# Fitting a nanobody to an MqsA family antitoxin

A phenylalanine sits on a helix near the start of our target, with a leucine and methionines for neighbours and polar residues farther along. The protein is an MqsA family antitoxin from a type II toxin-antitoxin system in Pseudomonadota, and the binder is a 120-residue nanobody. Every structure and binding effect described here is computed, not measured.

Target sequence: MQRMADTLQAFMRDMDARQAAELRATRKRLGLKQAEAAAIFGGGANAFSEYERGIRQPSKSMLLLLQLLDRHPELLSEVRQSAQLGT

Starting nanobody: QVQLQESGGGLVQAGGSLRLSCAASGSTSSIILMGWYRQAPGKEREFVAGIRNNGYTRYADSVKGRFTISRDNDTVYLQMNSLKPEDTAVYYCAAIAPGPRNPSILEDYWGQGTQVTVSS

The predicted pose of the binder on its target:
Amino acid sequence: MQRMADTLQAFMRDMDARQAAELRATRKRLGLKQAEAAAIFGGGANAFSEYERGIRQPSKSMLLLLQLLDRHPELLSEVRQSAQLGT
Amino acid sequence: QVQLQESGGGLVQAGGSLRLSCAASGSTSSIILMGWYRQAPGKEREFVAGIRNNGYTRYADSVKGRFTISRDNDTVYLQMNSLKPEDTAVYYCAAIAPGPRNPSILEDYWGQGTQVTVSS
């Protein structure tokens, strides 16, 4: 008989892998290298490598921003410009 | 420690809608995933929908487009539209959070279940 605990954590690992794959796909559709995405969206130089390997989860705000940009890629230039002004 | 209480189950005709709620209490700020499973008599339990603490959602193929999971603070909802007789099951709320003794070990928490019955 399969334990419910084993099934739930296996589902979480699959869900995290799917999130990582979708994040990678979104970054590529936006035309960004991992380093460029980190420079624009923050989280540190290795952030997108870690997200896309599934060892780190993006914040809620980052997930929402990436989802918005995926639907409205024309807004990327405004976000990029704003990220440059922070220094 | 997390406690989960489901509500909102009942009897509905095919094509109808129900909204399930799962209220979490206890150490709820540490919950990393909440979700819904269901089990029909004589069948294995199956995943229905899940939501991570960052808002990322996933659905079973059998319910995609008909069911919507959402979270408002410590309560998770399952909006079930276009219900079919094959959706008849006991629906269980579940959560994953760090354990109270060893936070490096994730623990599973389950509600008692709520019956959903869809008549043709």

Numbering runs sequentially along each chain, with no antibody scheme. Mutations are always in the nanobody, and each design is compared with the working design, the best one so far.

## Design 1: positions 52 and 56

Problem: In the binder's CDR2 loop, R52 forms a salt bridge with target D16 and touches Q57. Binder Y56 lies against target M15, Q19 and L63, hydrogen bonding to the Q19 backbone. Can we order R to K at position 52 and Y to L at position 56 without worrying about losing binding?

Solution: No, predicted binding drops sharply, and no reliable complex emerges. Lysine keeps the charge but lacks arginine's broad tip, while leucine has no hydrogen-bonding side chain. Either could matter.

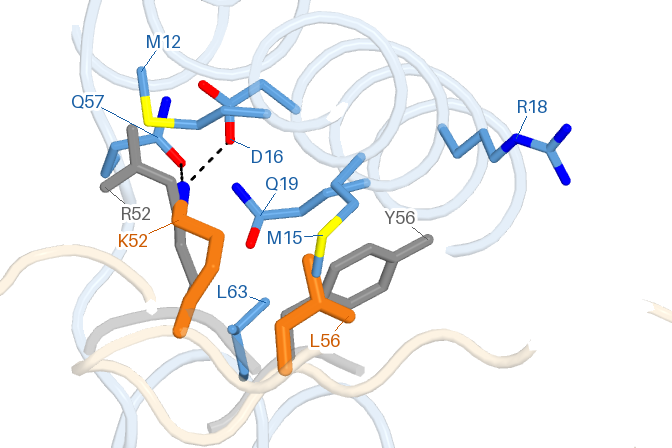
Mutations at 52 and 56 near target M15, D16 and Q19, with old side chains gray, new ones orange and target residues blue. Only one of the repeated predictions is pictured each time, with dashes for its possible hydrogen bonds; the description keeps to bonds found in a majority of the models.

## Design 2: positions 32 and 54

Problem: Binder I32, in CDR1, rests on target M12. Binder N54, in CDR2, hydrogen bonds to target Q19 and the P58 backbone. Would I to R at position 32 and N to T at position 54 be worth keeping?

Solution: No, predicted binding declines steeply. R32 only grazes target M12. T54 keeps the Q19 bond and touches Q57, but misses the P58 backbone, perhaps because threonine is shorter. Binder L33 also loses target F11.

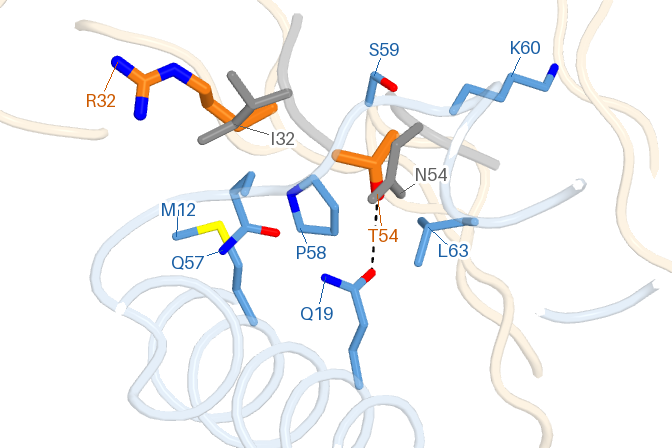
Mutations at 32 and 54 near target M12, Q19 and P58.

## Design 3: positions 52 and 56

Problem: Binder R52 pairs with target D16, and binder Y56 covers target M15 and L63. Should R to I at position 52 with Y to R at position 56 be considered a gain-of-binding variant?

Solution: No, it is predicted to lose heavily, with no trustworthy placement. Isoleucine cannot form the salt bridge, and arginine may suit those greasy neighbours poorly.

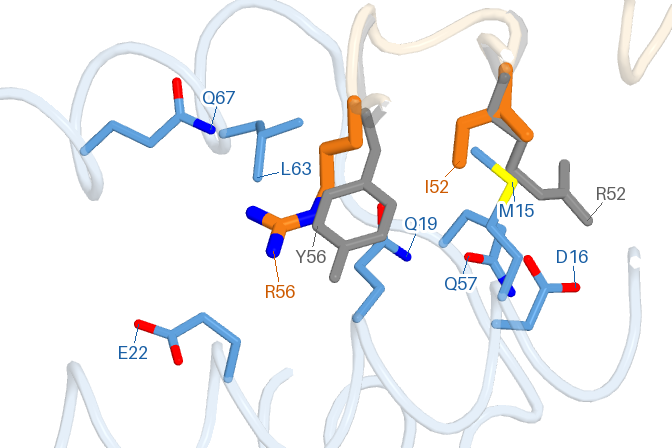
Mutations at 52 and 56, overlaid on the earlier pose near target M15, D16 and L63.

## Design 4: positions 52 and 54

Problem: Binder R52 reaches target D16 and Q57, while binder N54 links target Q19 and P58. Are R to S at position 52 and N to S at position 54 likely to make the binder stickier?

Solution: No, it is expected to be far less sticky, and its pose is uncertain. Serine is polar, but probably too short to make the same connections.

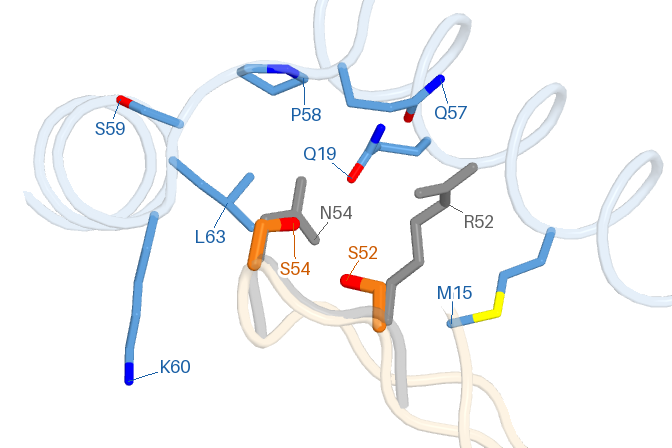
Serines at 52 and 54, overlaid on the earlier pose near target Q19, Q57 and P58.

## Design 5: positions 56, 57 and 58

Problem: Binder Y56 packs on target M15, Q19 and L63, and binder T57 brushes M15. Binder R58 contacts target F11, M15 and the like-charged R18. How do Y to R at position 56, T to Y at position 57 and R to M at position 58 affect the thermodynamic favourability of binding?

Solution: Predicted favourability goes far down, leaving no dependable structure. Methionine removes one positive charge near target R18, but R56 adds another while giving up the ring, which may outweigh any relief.

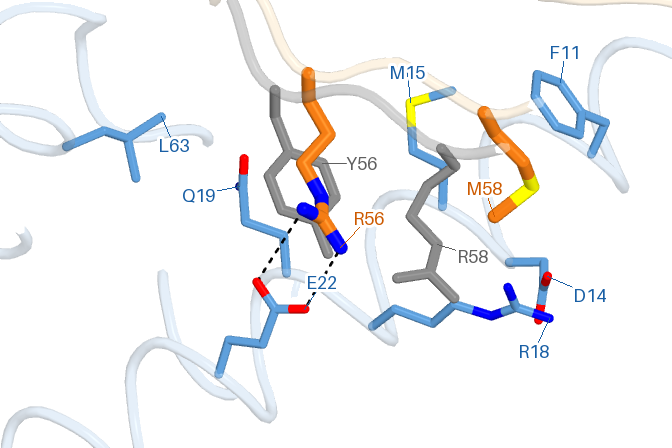
Mutations at 56 and 58 near target F11, M15 and R18.

## Design 6: positions 54, 56 and 95

Problem: Binder N54 and Y56 both hydrogen bond to target Q19, while A95, in CDR3, skims target L8. What is the expected effect of N to H at position 54, Y to L at position 56 and A to L at position 95?

Solution: They are expected to diminish binding greatly, and the complex is unresolved. Disturbing both partners of target Q19 is a plausible cause.

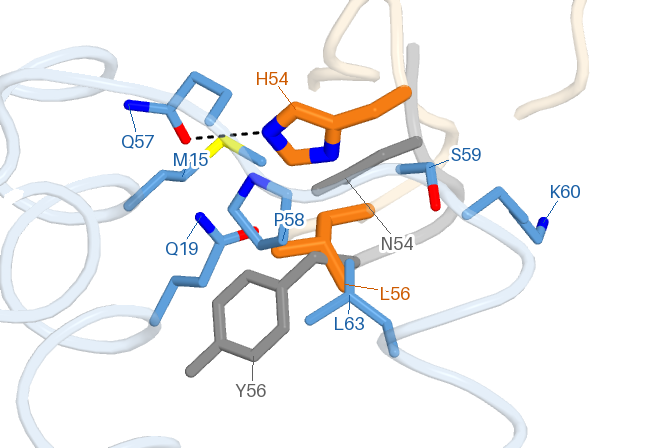
Mutations at 54 and 56 near target Q19, P58 and L63.

## Design 7: positions 95, 96 and 108

Problem: In CDR3, A95 skims target L8, and I96 packs on target L8, Q9 and M12. Binder D108 touches target A5, L8 and Q9, hydrogen bonding to Q9. Can we order A to V at position 95, I to V at position 96 and D to G at position 108 without losing binding?

Solution: Yes, binding is predicted to improve, and this becomes the working design. The new residues themselves do little: V95 has no steady contact, V96 grazes target L8 and F11, and G108 grazes L8.

Elsewhere, binder L33 gains target M15, binder Y37 trades target L8 for F11, and binder Y56 gains target R18 and E22 while leaving L63. Binder R45 lets go of target M4. A trimmer CDR3 may let the helix settle differently, though no single mutation can take the credit.

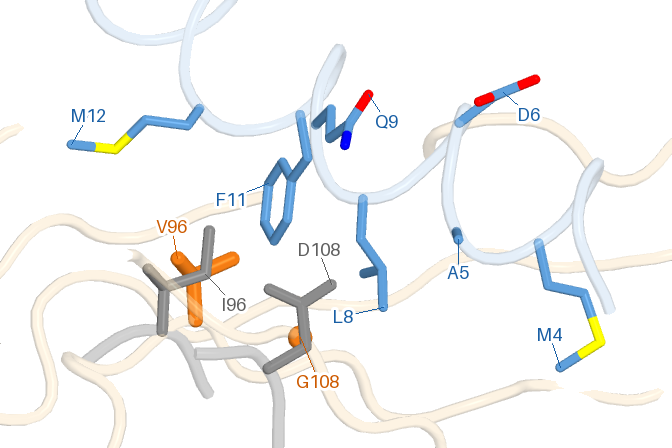
Mutations at 96 and 108 near target L8, Q9, F11 and M12.

## Design 8: positions 33, 35 and 109

Problem: In CDR1, L33 spans target F11, M12 and M15, and G35 lightly touches F11. Binder Y109, in CDR3, brushes target L8. Would L to W at position 33, G to V at position 35 and Y to G at position 109 be worth adopting?

Solution: No, predicted binding declines markedly. W33 and V35 both pack on target F11, but W33 misses M12 and G109 makes no lasting contact. Binder Y37 loses target F11, and binder Y56 loses target M15 and R18. The added bulk may push the helix away from its other partners.

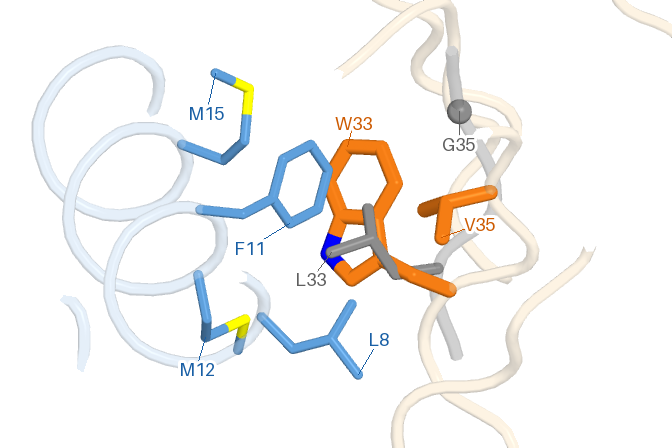
Mutations at 33 and 35 near target F11, M12 and M15.

## Design 9: positions 56 and 108

Problem: Binder Y56 now lies along target M15, R18, Q19 and E22, hydrogen bonding to E22 and the Q19 backbone. Binder G108 grazes target L8. Is Y to K at position 56 with G to Y at position 108 a gain-of-binding variant?

Solution: No, the prediction is a large loss, without a credible pose. Lysine might pair with target E22 but lacks a flat packing face, and tyrosine could crowd position 108.

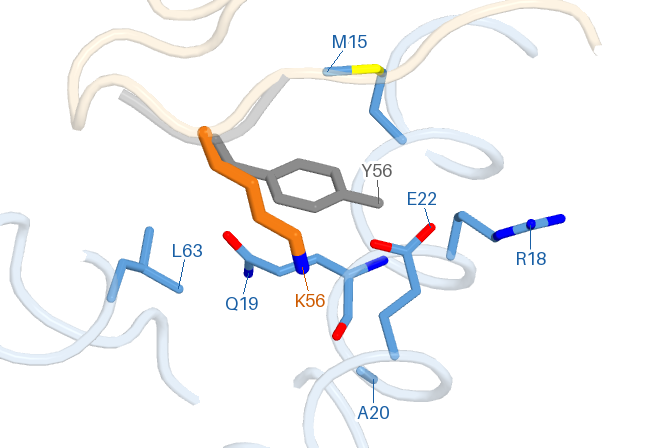
Y to K at position 56, overlaid on the earlier pose near target R18, Q19 and E22.

## Design 10: positions 33 and 54

Problem: Binder L33 covers target F11, M12 and M15. Binder N54 bonds to target Q19 and P58 and now touches L63. Are L to I at position 33 and N to D at position 54 likely to make the binder stickier?

Solution: No, it is predicted to be much less sticky, with no settled placement. Both swaps preserve size, but isoleucine branches earlier, and aspartate cannot donate a side-chain hydrogen bond to a backbone carbonyl. Either difference might be responsible.

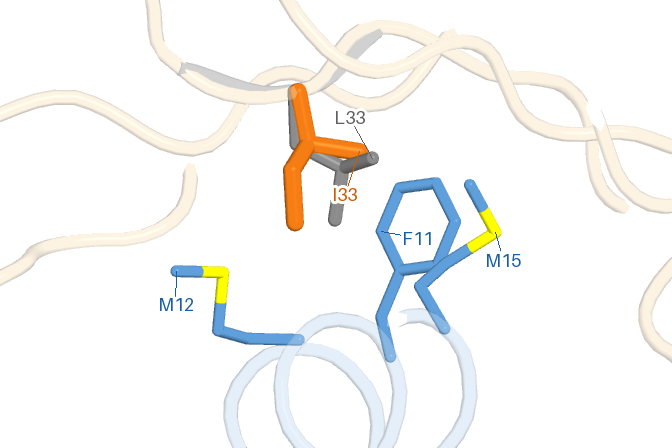
L to I at position 33, overlaid on the earlier pose near target F11, M12 and M15.

## Design 11: positions 33, 51 and 56

Problem: Binder L33 and Y56 both pack on target M15, which CDR2's I51 just brushes. How is the favourability of binding affected by L to N at position 33, I to V at position 51 and Y to N at position 56?

Solution: It falls steeply in the prediction, and no convincing complex forms. Small, polar asparagines probably leave the target's greasy stripe poorly covered.

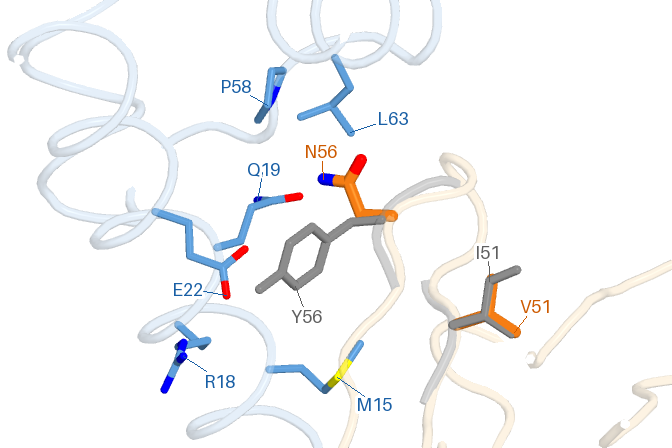
Mutations at 51 and 56, overlaid on the earlier pose near target M15, Q19 and E22.

## Design 12: positions 32, 54 and 56

Problem: Binder I32 rests on target M12, while binder N54 and Y56 share target Q19. In short, what should we expect from I to L at position 32, N to Y at position 54 and Y to Q at position 56?

Solution: Binding is expected to diminish greatly, and the docking is unclear. Tyrosine may be too large for asparagine's place, while glutamine offers hydrogen bonds without the ring.

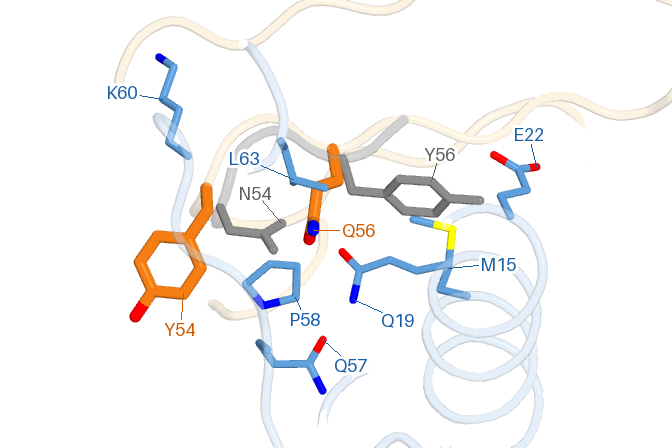
Mutations at 54 and 56, overlaid on the earlier pose near target Q19, E22 and P58.

## Design 13: positions 33, 52 and 109

Problem: Binder L33 sits on target F11, M12 and M15, binder R52 pairs with target D16, and binder Y109 brushes target L8. Can we safely order L to N at position 33, R to Y at position 52 and Y to E at position 109?

Solution: No, predicted binding drops a long way, with no reliable pose. Removing a hydrophobic side chain and a salt-bridge partner together is the likely trouble.

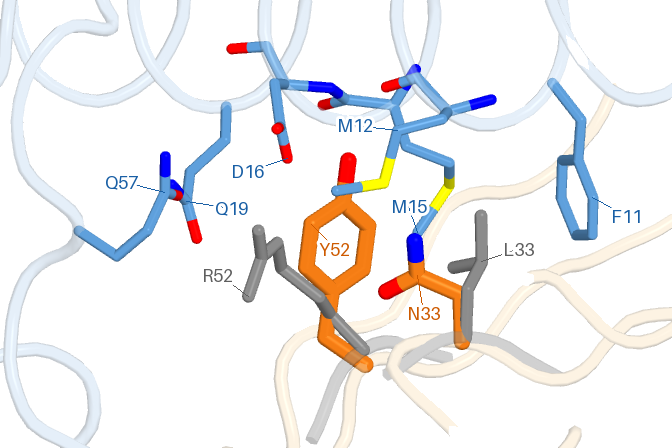
Mutations at 33 and 52, overlaid on the earlier pose near target F11, M12 and D16.

## Design 14: positions 52 and 56

Problem: Binder R52 engages target D16, and binder Y56 bonds to target Q19 and E22. Would R to L at position 52 and Y to L at position 56 be worth keeping?

Solution: No, predicted binding declines severely, and the binder finds no clear seat. Leucine side chains can make none of these polar links, and greasiness alone seems a poor substitute.

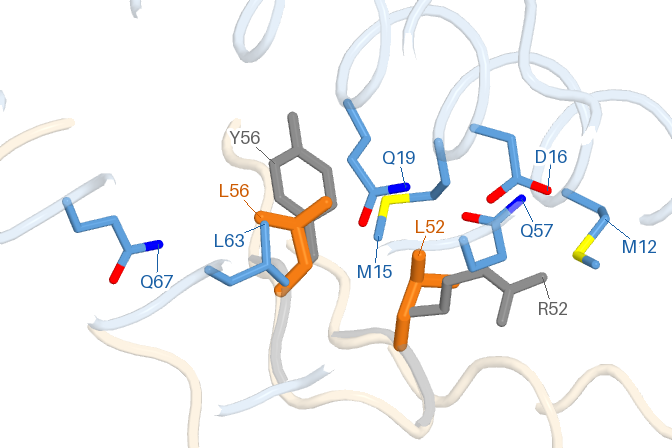
Leucines at 52 and 56, overlaid on the earlier pose near target M15, D16 and Q19.

## Design 15: positions 33 and 56

Problem: Binder L33 contacts target F11, M12 and M15, and binder Y56 stretches from target M15 to E22. Does L to F at position 33 with Y to D at position 56 count as a gain-of-binding variant?

Solution: No, it loses badly in the prediction, and its geometry is doubtful. Aspartate may repel target E22, and phenylalanine may overfill leucine's space.

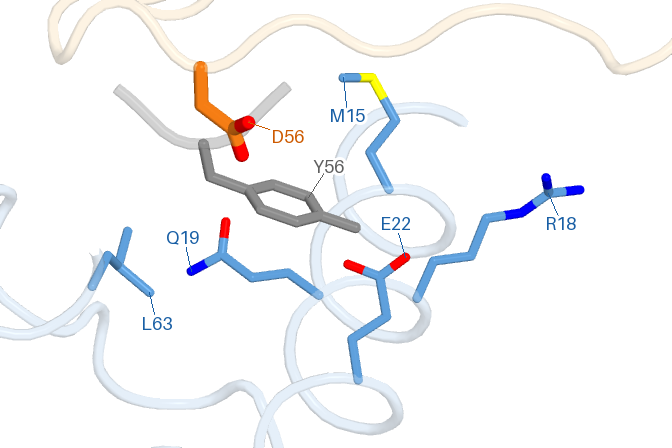
Y to D at position 56 near target M15, R18 and E22.

## Design 16: positions 52, 56 and 58

Problem: Binder R52 pairs with target D16, while binder Y56 and R58 both lean on target M15 and R18. Will R to L at position 52, Y to P at position 56 and R to Y at position 58 make the binder stickier?

Solution: No, it is expected to be far less sticky, with no believable arrangement. Any benefit of removing the charge beside target R18 is probably swamped by losing the salt bridge and Y56.

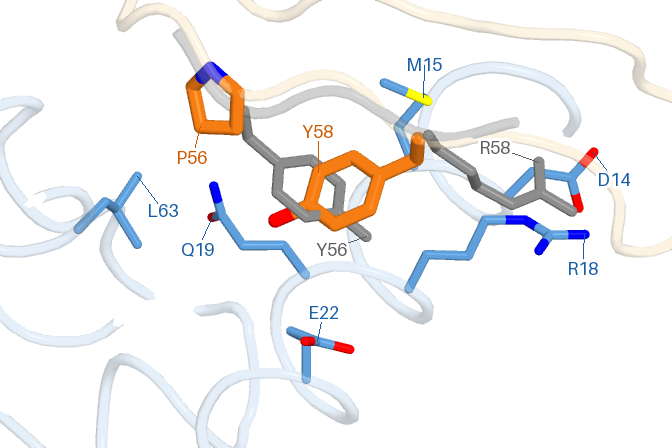
Mutations at 56 and 58 near target M15, R18 and E22.

## Design 17: positions 94 and 96

Problem: In CDR3, A94 packs on target F11, while V96 only grazes target L8 and F11. How do A to P at position 94 and V to I at position 96 affect the favourability of binding?

Solution: Predicted favourability goes up, making this the working design. P94 stays on target F11, and the restored I96 packs on F11 and M12. Binder R52 gains a hydrogen bond to target Q57, although binder I32 leaves target M12. Isoleucine's extra carbon may fill a gap and proline may stiffen the loop's base, but their effects are not separated.

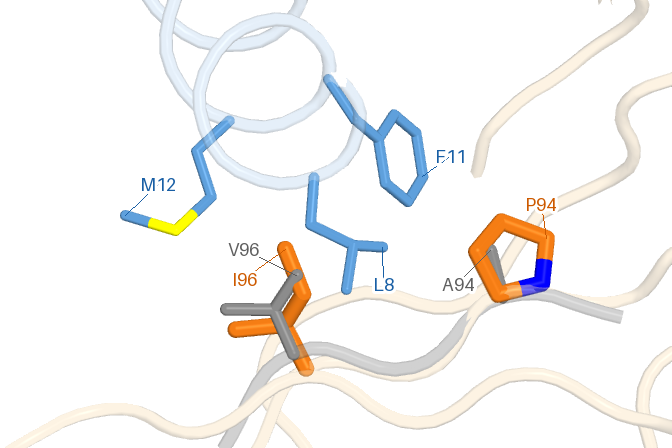
Mutations at 94 and 96 near target L8, F11 and M12.

## Design 18: positions 50 and 96

Problem: Binder G50, in CDR2, lightly touches target F11 and M15, and binder I96 packs on target F11 and M12. What is the expected effect of G to L at position 50 and I to V at position 96?

Solution: They are expected to diminish binding greatly. L50 packs on target F11 and M15, while V96 moves to L8. Binder Y37 loses target T7, binder Y56 loses target R18, and binder R52 loses its bond to target Q57. Since an earlier working design carries V96, crowding by L50 is the likelier suspect.

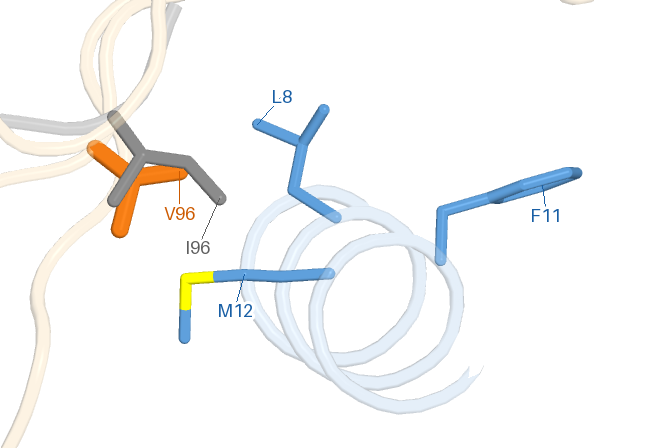
I to V at position 96 near target L8, F11 and M12.

## Design 19: positions 56 and 108

Problem: Binder Y56 runs along target M15, R18, Q19 and E22, and binder G108 grazes target L8. Can we order Y to P at position 56 and G to D at position 108 without losing binding?

Solution: No, predicted binding drops sharply, and the pose shifts. D108 regains target L8 and its hydrogen bond to Q9, but P56 packs only on target L63. Binder N54 and R52 lose their bonds to target Q19 and Q57, respectively. New contacts around target L8 apparently cannot make up for a loosened CDR2.

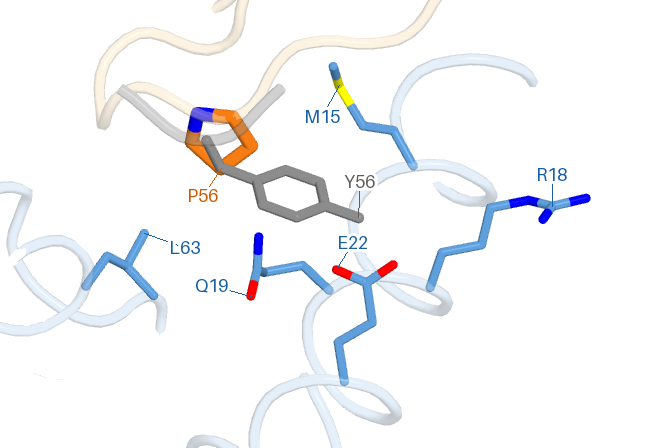
Y to P at position 56 near target M15, Q19 and L63.

## What the target wants

Design 17 is the best overall, predicted to bind better than the start, with moderate confidence in its interface. It carries A to P at position 94, A to V at position 95 and D to G at position 108.

Final nanobody: QVQLQESGGGLVQAGGSLRLSCAASGSTSSIILMGWYRQAPGKEREFVAGIRNNGYTRYADSVKGRFTISRDNDTVYLQMNSLKPEDTAVYYCPVIAPGPRNPSILEGYWGQGTQVTVSS

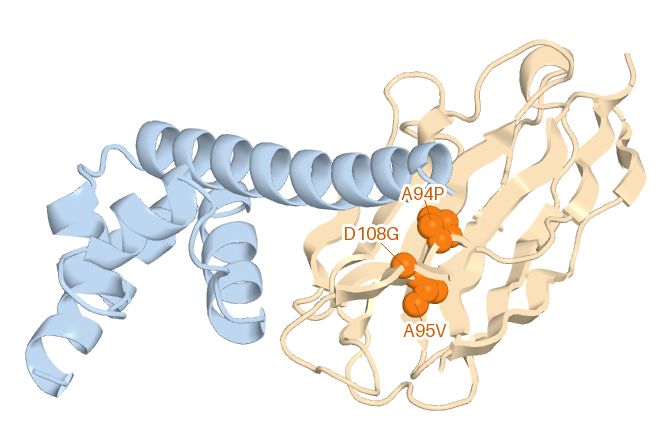
The final complex, with the target pale blue, the binder pale orange and side chains that differ from the start as orange spheres.

The predictions favor a snug hydrophobic cradle for the target helix. Binder L33, P94 and I96 join framework Y37 and F47 around target F11, while binder L106 covers target M12 and binder W110 meets target T7 and L8. Medium aliphatic side chains suit 33 and 96, and glycine suits 35, 50 and 108.

In CDR2, they favor specific polar chemistry: arginine at 52 for target D16 and Q57, asparagine at 54 for target Q19 and the P58 backbone, and tyrosine at 56 to pack along the helix and bond to target Q19 and E22. Every design replacing one of these fares far worse, though always alongside other mutations.

The predictions argue against adding bulk at 33, 35 or 50, putting a polar residue at 33, or trading away those CDR2 residues, even for close chemical relatives.